Interviewer: The target is ribosome-binding factor A from the Parcubacteria group: MNYRSERLTKVFEEELSRIIERELEFPGAIVTITSVQFSDKLEHANIGFSVFPSEKAEESLETLNENKFELRRTLAKKVTMKTMPQIDFKIDHGSENAAVVEKLLIDDNNK

The starting nanobody is: EVQLVESGGGLVQAGDSLRLSCTASGRISSDDAMAWFRQAPGKEREFVSVIGASLGLTDYADSVRGRFSISADSAKNTVYLQMNSLKPEDTAVYYCAVLAGGPFRPANDPKSYDHWGQGTQVTVSS

Predicted starting complex, target first:
Amino acid sequence: MNYRSERLTKVFEEELSRIIERELEFPGAIVTITSVQFSDKLEHANIGFSVFPSEKAEESLETLNENKFELRRTLAKKVTMKTMPQIDFKIDHGSENAAVVEKLLIDDNNK
Amino acid sequence: EVQLVESGGGLVQAGDSLRLSCTASGRISSDDAMAWFRQAPGKEREFVSVIGASLGLTDYADSVRGRFSISADSAKNTVYLQMNSLKPEDTAVYYCAVLAGGPFRPANDPKSYDHWGQGTQVTVSS
Repeated sequence: MNYRSERLTKVFEEELSRIIERELEFPGAIVTITSVQFSDKLEHANIGFSVFPSEKAEESLETLNENKFELRRTLAKKVTMKTMPQIDFKIDHGSENAAVVEKLLIDDNNK
Repeated sequence: EVQLVESGGGLVQAGDSLRLSCTASGRISSDDAMAWFRQAPGKEREFVSVIGASLGLTDYADSVRGRFSISADSAKNTVYLQMNSLKPEDTAVYYCAVLAGGPFRPANDPKSYDHWGQGTQVTVSS
């Protein structure tokens, strides 16, 4: 288990969430960061987010994408990293994926 | 006041490379960012690339990602745009711009930028 990677993920997620809440506006929507997944070399961060109501999801994605550079620049002041990763935002459908993974683990255990 | 002068434009063929330069006169803060935009006839200015004060922070429009590379020489107060694998659709006037440090502003929006150069023409023939 890589405890340094897990701690970095938490700090990155917390600071990114704080910056988004402070600096960005999502009229009529609540945007929540739900996951951060780094690539092996920390060159990319895949960021899952949820939007309520869901019809605001595409508009919210556009706002996040328009501000990627400034988000990275602001994060670089708050999180110590050798290289600040590129940020890739994805609308989070994760509850369905978690159920599929859990089912696969249950099936393995029955063997 | 910051004055920006672009150079390096010209006529090239599809597949060729070209390097643009933008030299700033006057003061550029470490909190500033410098960007390239382009404008084809009858179209609005479109974001191409940006580079910030922090080492390694760059971004590109999807249409140029992987083909164009932005870099800076702080000793010369100059930003470069290396344009490889040029296509006819890259034909435009290319503008250099400065995003002054301060409020959180989107780098791909021309309205975020405080100072602009005069532009340099790039023409890519098939």

Designer: All structures and binding changes here are computed predictions, not measurements.

Interviewer: Numbering sequentially, the binder's CDR3 Phe104 rests against target Glu23, Leu24, Asn67, Glu70 and Leu71, while Pro106 grazes target Glu66 and Asn67. Does binding get worse or better with Phe104Tyr/Pro106Thr?

Designer: Far worse, most likely. The mutant has no reliable pose. Tyrosine's hydroxyl may fit poorly beside the leucines, or the loop may miss proline's rigidity.

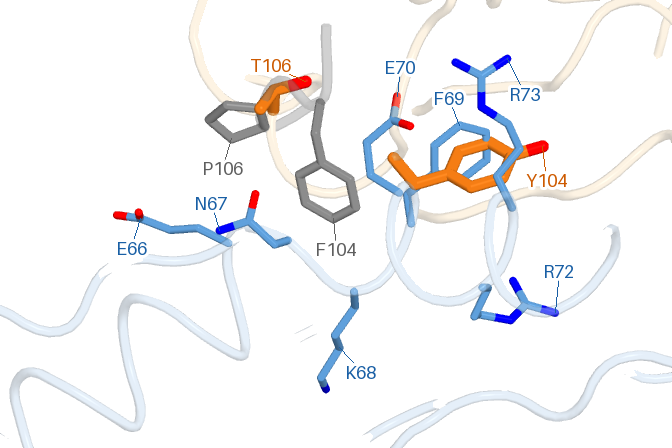
Phe104Tyr/Pro106Thr overlaid on the earlier pose near target Glu66, Asn67 and Glu70, with old side chains gray, new ones orange and target residues blue. The close-ups each come from a single predicted structure, whose polar contacts are dashed; a bond that most other predictions lack is treated as absent in the text.

Interviewer: From those same contacts, predict how Phe104Tyr/Pro106Phe affects complex formation.

Designer: It is predicted to be strongly disfavoured, again without a credible pose. Both mutants add the hydroxyl and remove the proline, so either could be responsible.

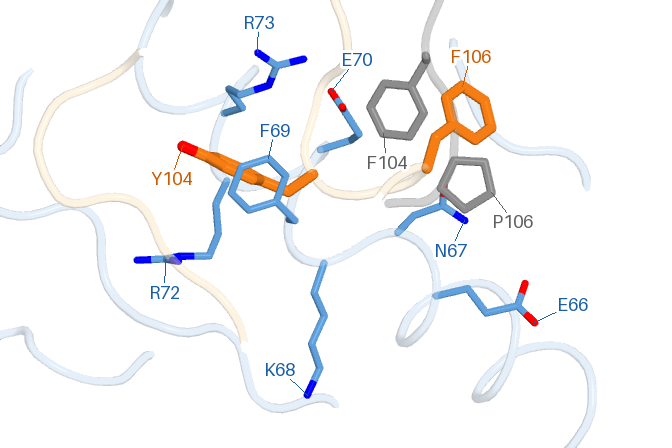
Phe104Tyr/Pro106Phe overlaid on the earlier pose near target Glu66, Asn67 and Glu70.

Interviewer: CDR2 Gly56 has no stable contact, and CDR3 Leu99 brushes target Glu70. Rank Gly56Val/Leu99Arg against the incumbent, still our starting design.

Designer: The incumbent is predicted to bind more strongly. Val56 makes no lasting contact. Arg99 forms a salt bridge with target Glu70 but approaches target Arg73, where repulsion may outweigh the gain, even though binder Asp31 now pairs with that arginine.

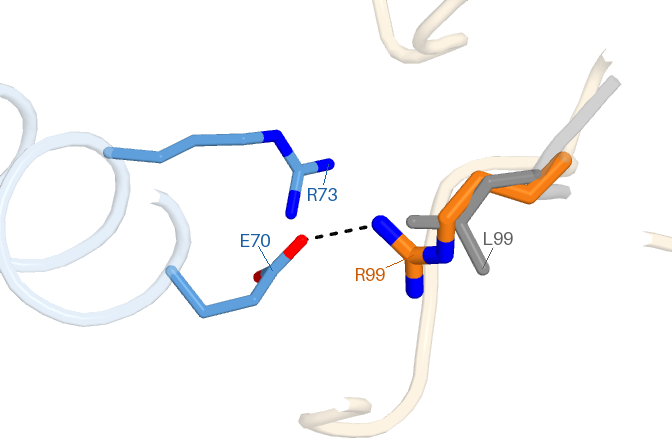
Leu99Arg with target Glu70 and Arg73.

Interviewer: CDR2 Val50 lies against target Phe69. Should I expect Val50Ile to leave binding intact or change it?

Designer: Expect it to stay about the same. Ile50 keeps that contact. Binder Phe104 adds target Ile19 and Thr74, but binder Ala107 loses Phe69, apparently an even trade. Valine stays.

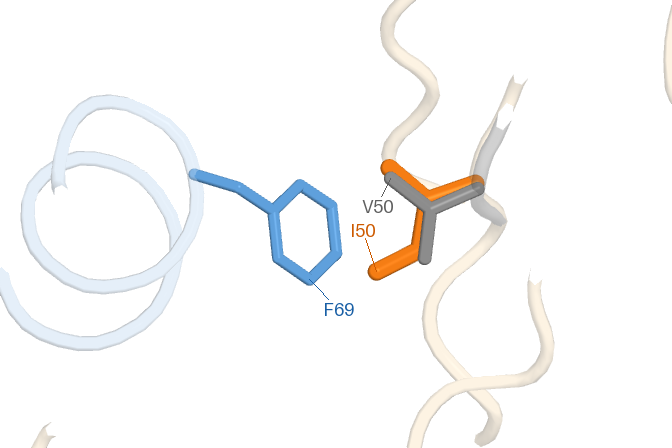
Val50Ile with target Phe69.

Interviewer: Gly56 has no steady partner, and CDR3 Asn108 skims target Glu66. How would you describe the impact of Gly56Gln/Asn108Ser?

Designer: Negligible, most likely. Gln56 finds no partner and Ser108 only skims Glu66, so little changes and neither is kept.

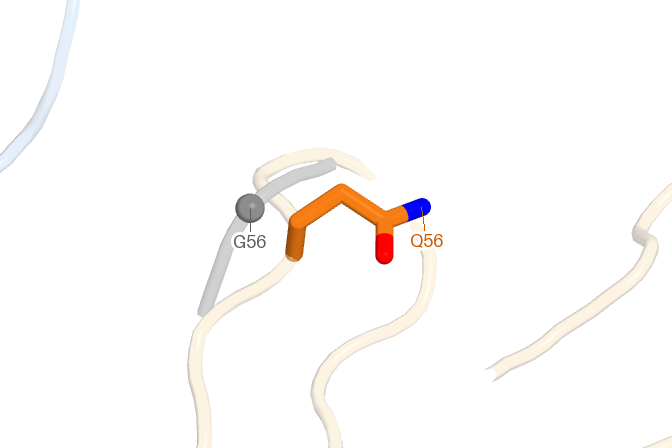
Gly56Gln, with no target residue near enough to draw.

Interviewer: Pro106 only grazes target Glu66 and Asn67. Is binding worse or better with Pro106Ile alone?

Designer: Worse, most likely, although Ile106 presses against Glu66. I infer that proline matters more for shaping CDR3 than for contact.

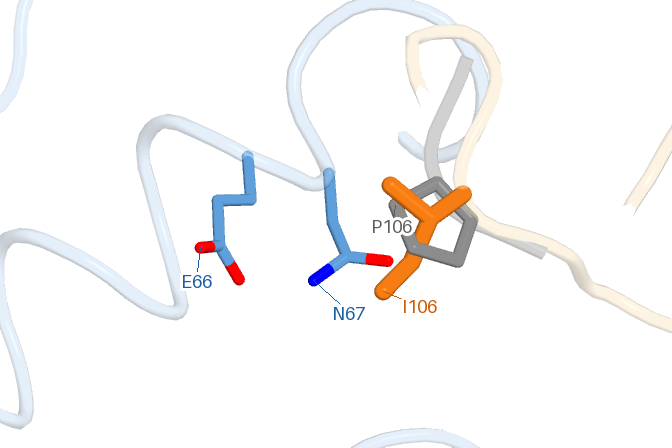
Pro106Ile with target Glu66 and Asn67.

Interviewer: CDR1 Asp31 has a backbone hydrogen bond with target Arg73, and CDR2 Thr58 has them with target Arg72 and Gln86. Predict the outcome of Asp31Glu/Thr58Gln.

Designer: Complex formation is predicted to be favoured, making this the incumbent. Glu31 keeps the Arg73 bond and Gln58 keeps the Arg72 bond. Binder Leu57 gains target Phe69, and binder Leu99 gains packing and a backbone bond with Arg73. The loops may sit more snugly, but neither replacement can be credited alone.

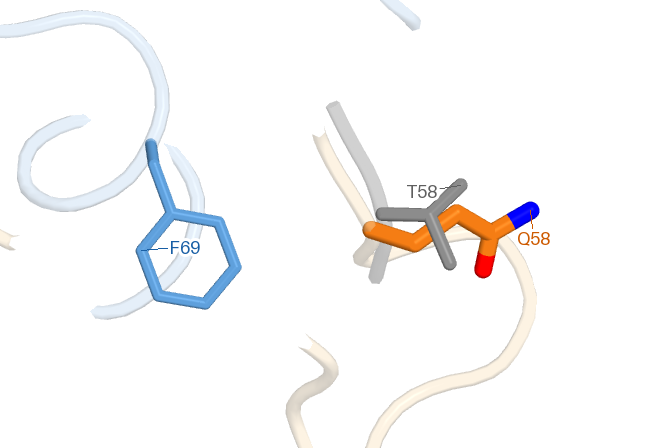
Thr58Gln with target Phe69.

Interviewer: CDR1 Ala33 contacts target Phe69 and Arg73, while Asn108 now has no consistent partner. Rank Ala33Pro/Asn108Tyr against the incumbent.

Designer: The mutant appears stronger and takes over. Pro33 keeps alanine's contacts, while Tyr108 lies against target Glu66 and Phe69 and hydrogen-bonds to the Phe69 backbone. Binder Leu55 gains Arg73, though Leu99 and Ala100 let go of it. Tyrosine's new contacts plausibly help, and proline may stiffen CDR1.

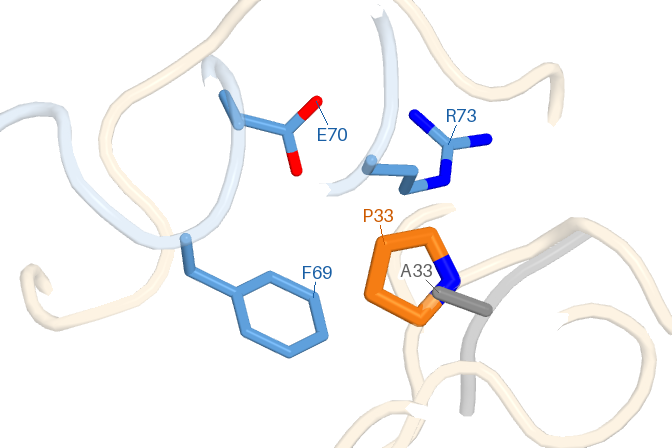
Ala33Pro with target Phe69, Glu70 and Arg73.

Interviewer: CDR2 Asp59 lightly touches target Phe69 and Gln86, as Pro106 does Glu66 and Asn67. Should I expect Asp59Gly/Pro106Ala to change binding?

Designer: Expect a large change for the worse, with no dependable pose. Such light contacts hardly explain it. Both replacements add flexibility, which may unsettle the loops.

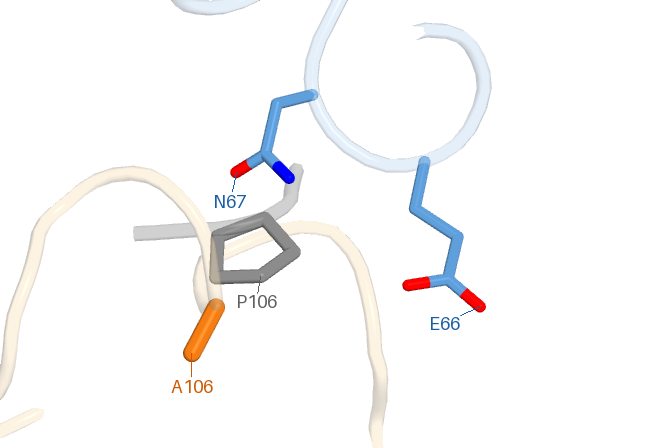
Pro106Ala with target Glu66 and Asn67.

Interviewer: Tyr108 contacts target Glu66 and Phe69, bonding to the latter's backbone. What is the impact of Tyr108Phe?

Designer: Negative, most likely. Phe108 still meets Phe69 but loses the hydrogen bond and the Glu66 contact. Only the hydroxyl is removed, so it seems to matter.

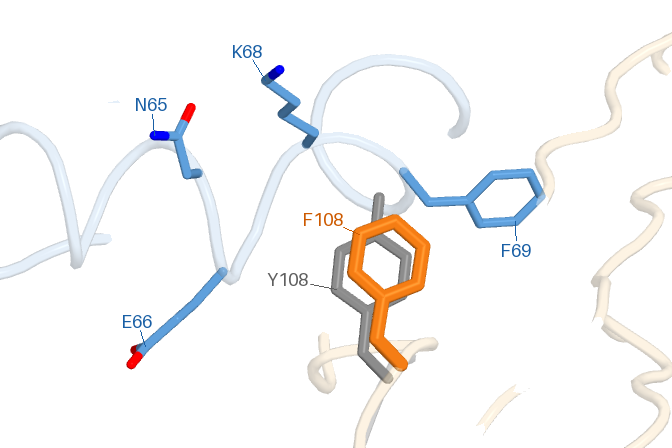
Tyr108Phe with target Glu66 and Phe69.

Interviewer: Pro33 sits against target Phe69 and Arg73, and Asp59 grazes Phe69 and Gln86. Worse or better with Pro33Arg/Asp59Ala?

Designer: Much worse, most likely, and no convincing pose emerges. A long, positive side chain could crowd Phe69 and repel Arg73, though losing Asp59 may also contribute.

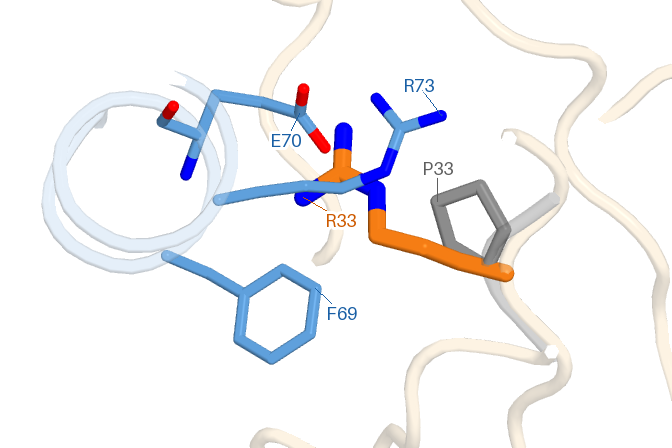
Pro33Arg overlaid on the earlier pose near target Phe69, Glu70 and Arg73.

Interviewer: Return to Tyr108, with its hold on target Glu66 and Phe69. Predict the outcome of Tyr108Asn.

Designer: Complex formation is predicted to be disfavoured. Asn108 only brushes Glu66, presumably too short to reach Phe69. This reversion supports tyrosine's share in the earlier gain.

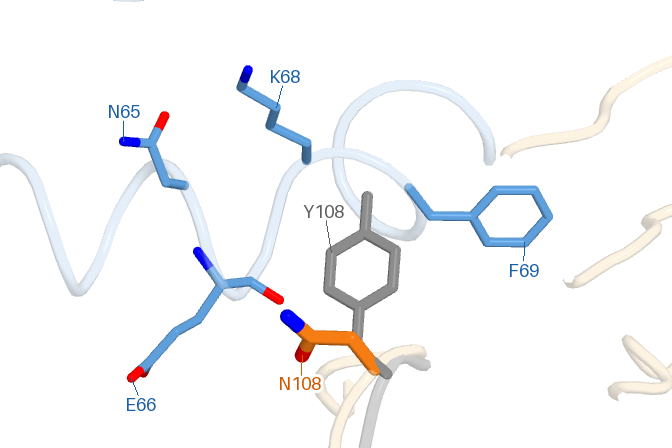
Tyr108Asn with target Glu66 and Phe69.

Interviewer: Leu99 skims target Glu70, and Phe104 nestles among target Glu23, Leu24, Asn67, Glu70 and Leu71. Rank Leu99His/Phe104Tyr against the incumbent.

Designer: The incumbent appears far stronger. His99 has no stable contact, and Tyr104 retains only Glu70. That suggests a pocket intolerant of the hydroxyl, although Phe104Tyr never appears alone.

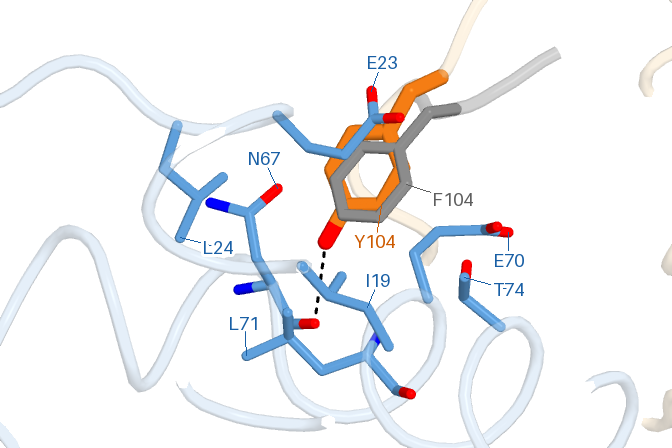
Phe104Tyr with target Glu23, Leu24, Asn67, Glu70 and Leu71.

Interviewer: Glu31 has its backbone bond with target Arg73, and CDR3 Arg105 grazes target Glu70. Should I expect Glu31Met/Arg105Ser to leave binding intact?

Designer: Expect it to worsen sharply. Met31 loses the bond, while Ser105 still grazes Glu70. Each replacement removes a charge opposite to its target neighbour's, so lost attraction is plausible at either site.

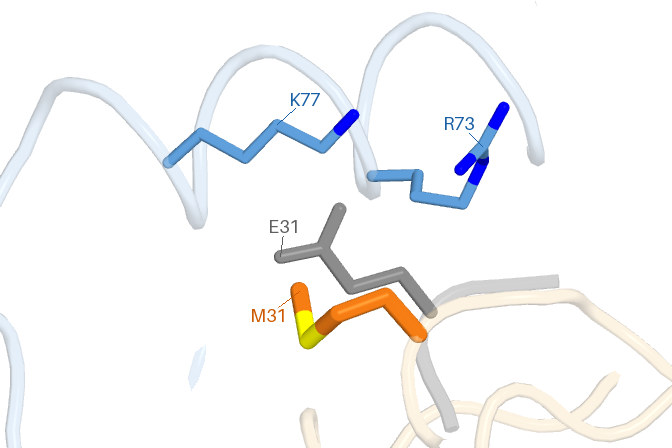
Glu31Met with target Arg73 and Lys77.

Interviewer: CDR3 Ala107 rests on target Phe69. How would you describe the impact of Ala107Val?

Designer: Negligible, most likely. Val107 keeps Phe69 and adds target Glu70. There seems to be room but no reward, so alanine stays.

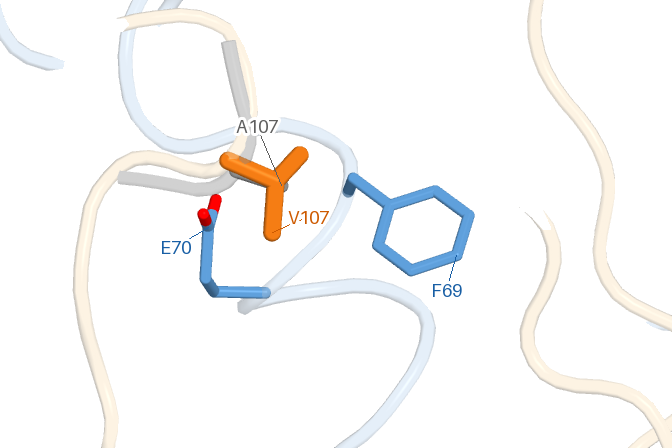
Ala107Val with target Phe69 and Glu70.

Interviewer: In CDR2, Val50 leans on target Phe69 and Gly52 just reaches it. Worse or better with Val50Pro/Gly52His?

Designer: Far worse, most likely. Neither new residue holds a contact, and the pose shifts. Binder Glu31 and Tyr108 lose their hydrogen bonds, and Pro33 leaves Phe69. Proline may distort the strand, or histidine's ring may not fit.

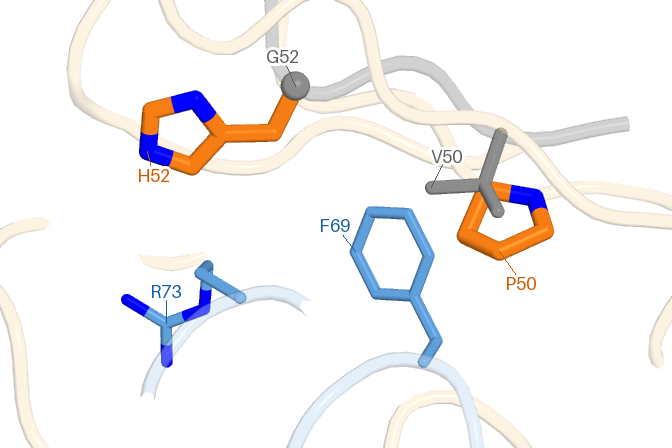
Val50Pro/Gly52His with target Phe69 and Arg73.

Interviewer: CDR2 Leu55 lies along target Arg73, Ala76 and Lys77. Predict the outcome of Leu55Phe.

Designer: Complex formation is predicted to be essentially unaffected. Phe55 instead brushes target Lys82, Thr83 and Met84, suggesting a forgiving edge of the interface. Leucine stays.

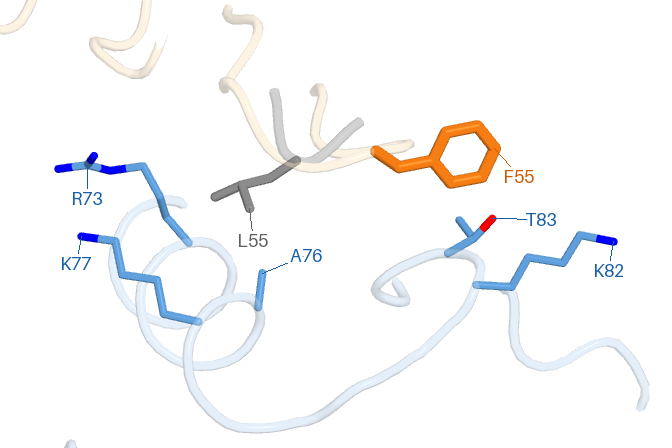
Leu55Phe with target Arg73, Ala76, Lys77, Lys82 and Thr83.

Interviewer: In the incumbent, Gln58 makes backbone bonds with target Arg72 and, here, Gln86, while Tyr108 holds target Glu66 and Phe69. Rank Gln58Trp/Tyr108Asn against it.

Designer: The incumbent is predicted to bind more strongly. Trp58 preserves the backbone bonds, but Asn108 contacts only Glu66. Tyr108Asn is unfavourable by itself, so it could account for this.

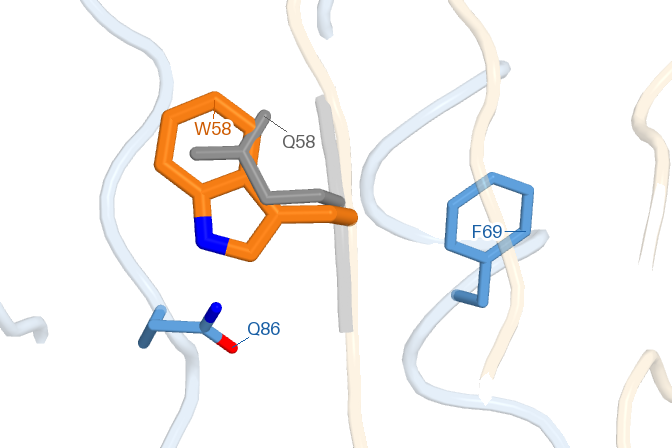
Gln58Trp with target Phe69 and Gln86.

Interviewer: Gly52 makes only glancing contact with target Phe69. Should I expect Gly52Asp to change binding?

Designer: Expect a change for the better, and it is kept. Asp52 forms a salt bridge with target Arg73. A short acid apparently fits here and supplies a complementary charge.

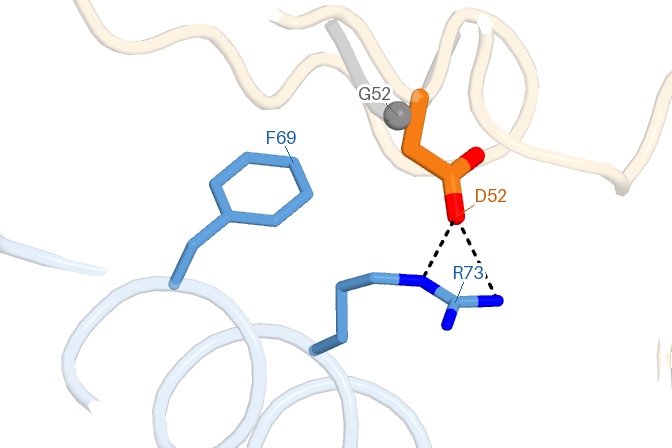
Gly52Asp with target Phe69 and Arg73.

Interviewer: Which design comes out best overall?

Designer: The one carrying Asp31Glu/Ala33Pro/Gly52Asp/Thr58Gln/Asn108Tyr, predicted with a confident interface to bind far better than the start: EVQLVESGGGLVQAGDSLRLSCTASGRISSEDPMAWFRQAPGKEREFVSVIDASLGLQDYADSVRGRFSISADSAKNTVYLQMNSLKPEDTAVYYCAVLAGGPFRPAYDPKSYDHWGQGTQVTVSS

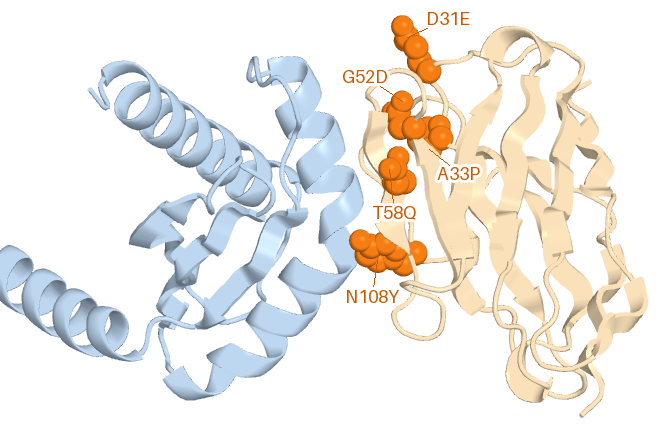
The final complex, with the target pale blue, the binder pale orange and changed side chains as orange spheres.

Interviewer: What does this target want from a binder?

Designer: The predictions favour nonpolar cover for target Phe69, supplied by binder Pro33, Val50, Leu57 and Ala107, plus Tyr108, whose ring and hydroxyl both appear useful. They favour phenylalanine at binder position 104, beside target Leu24 and Leu71, with Pro106 retained nearby. Target Arg73 suits acidic neighbours, most clearly binder Asp52, and target Arg72 takes a backbone bond from position 58.

Modest extra bulk at binder positions 50, 55 and 107 brings no predicted gain. The predictions argue against positive charge near target Arg73 and against replacing Pro106 or Tyr108. Tyrosine at 104, proline at 50 and removal of Asp59 or the charges at 31 and 105 also look risky, though each appears only alongside another replacement.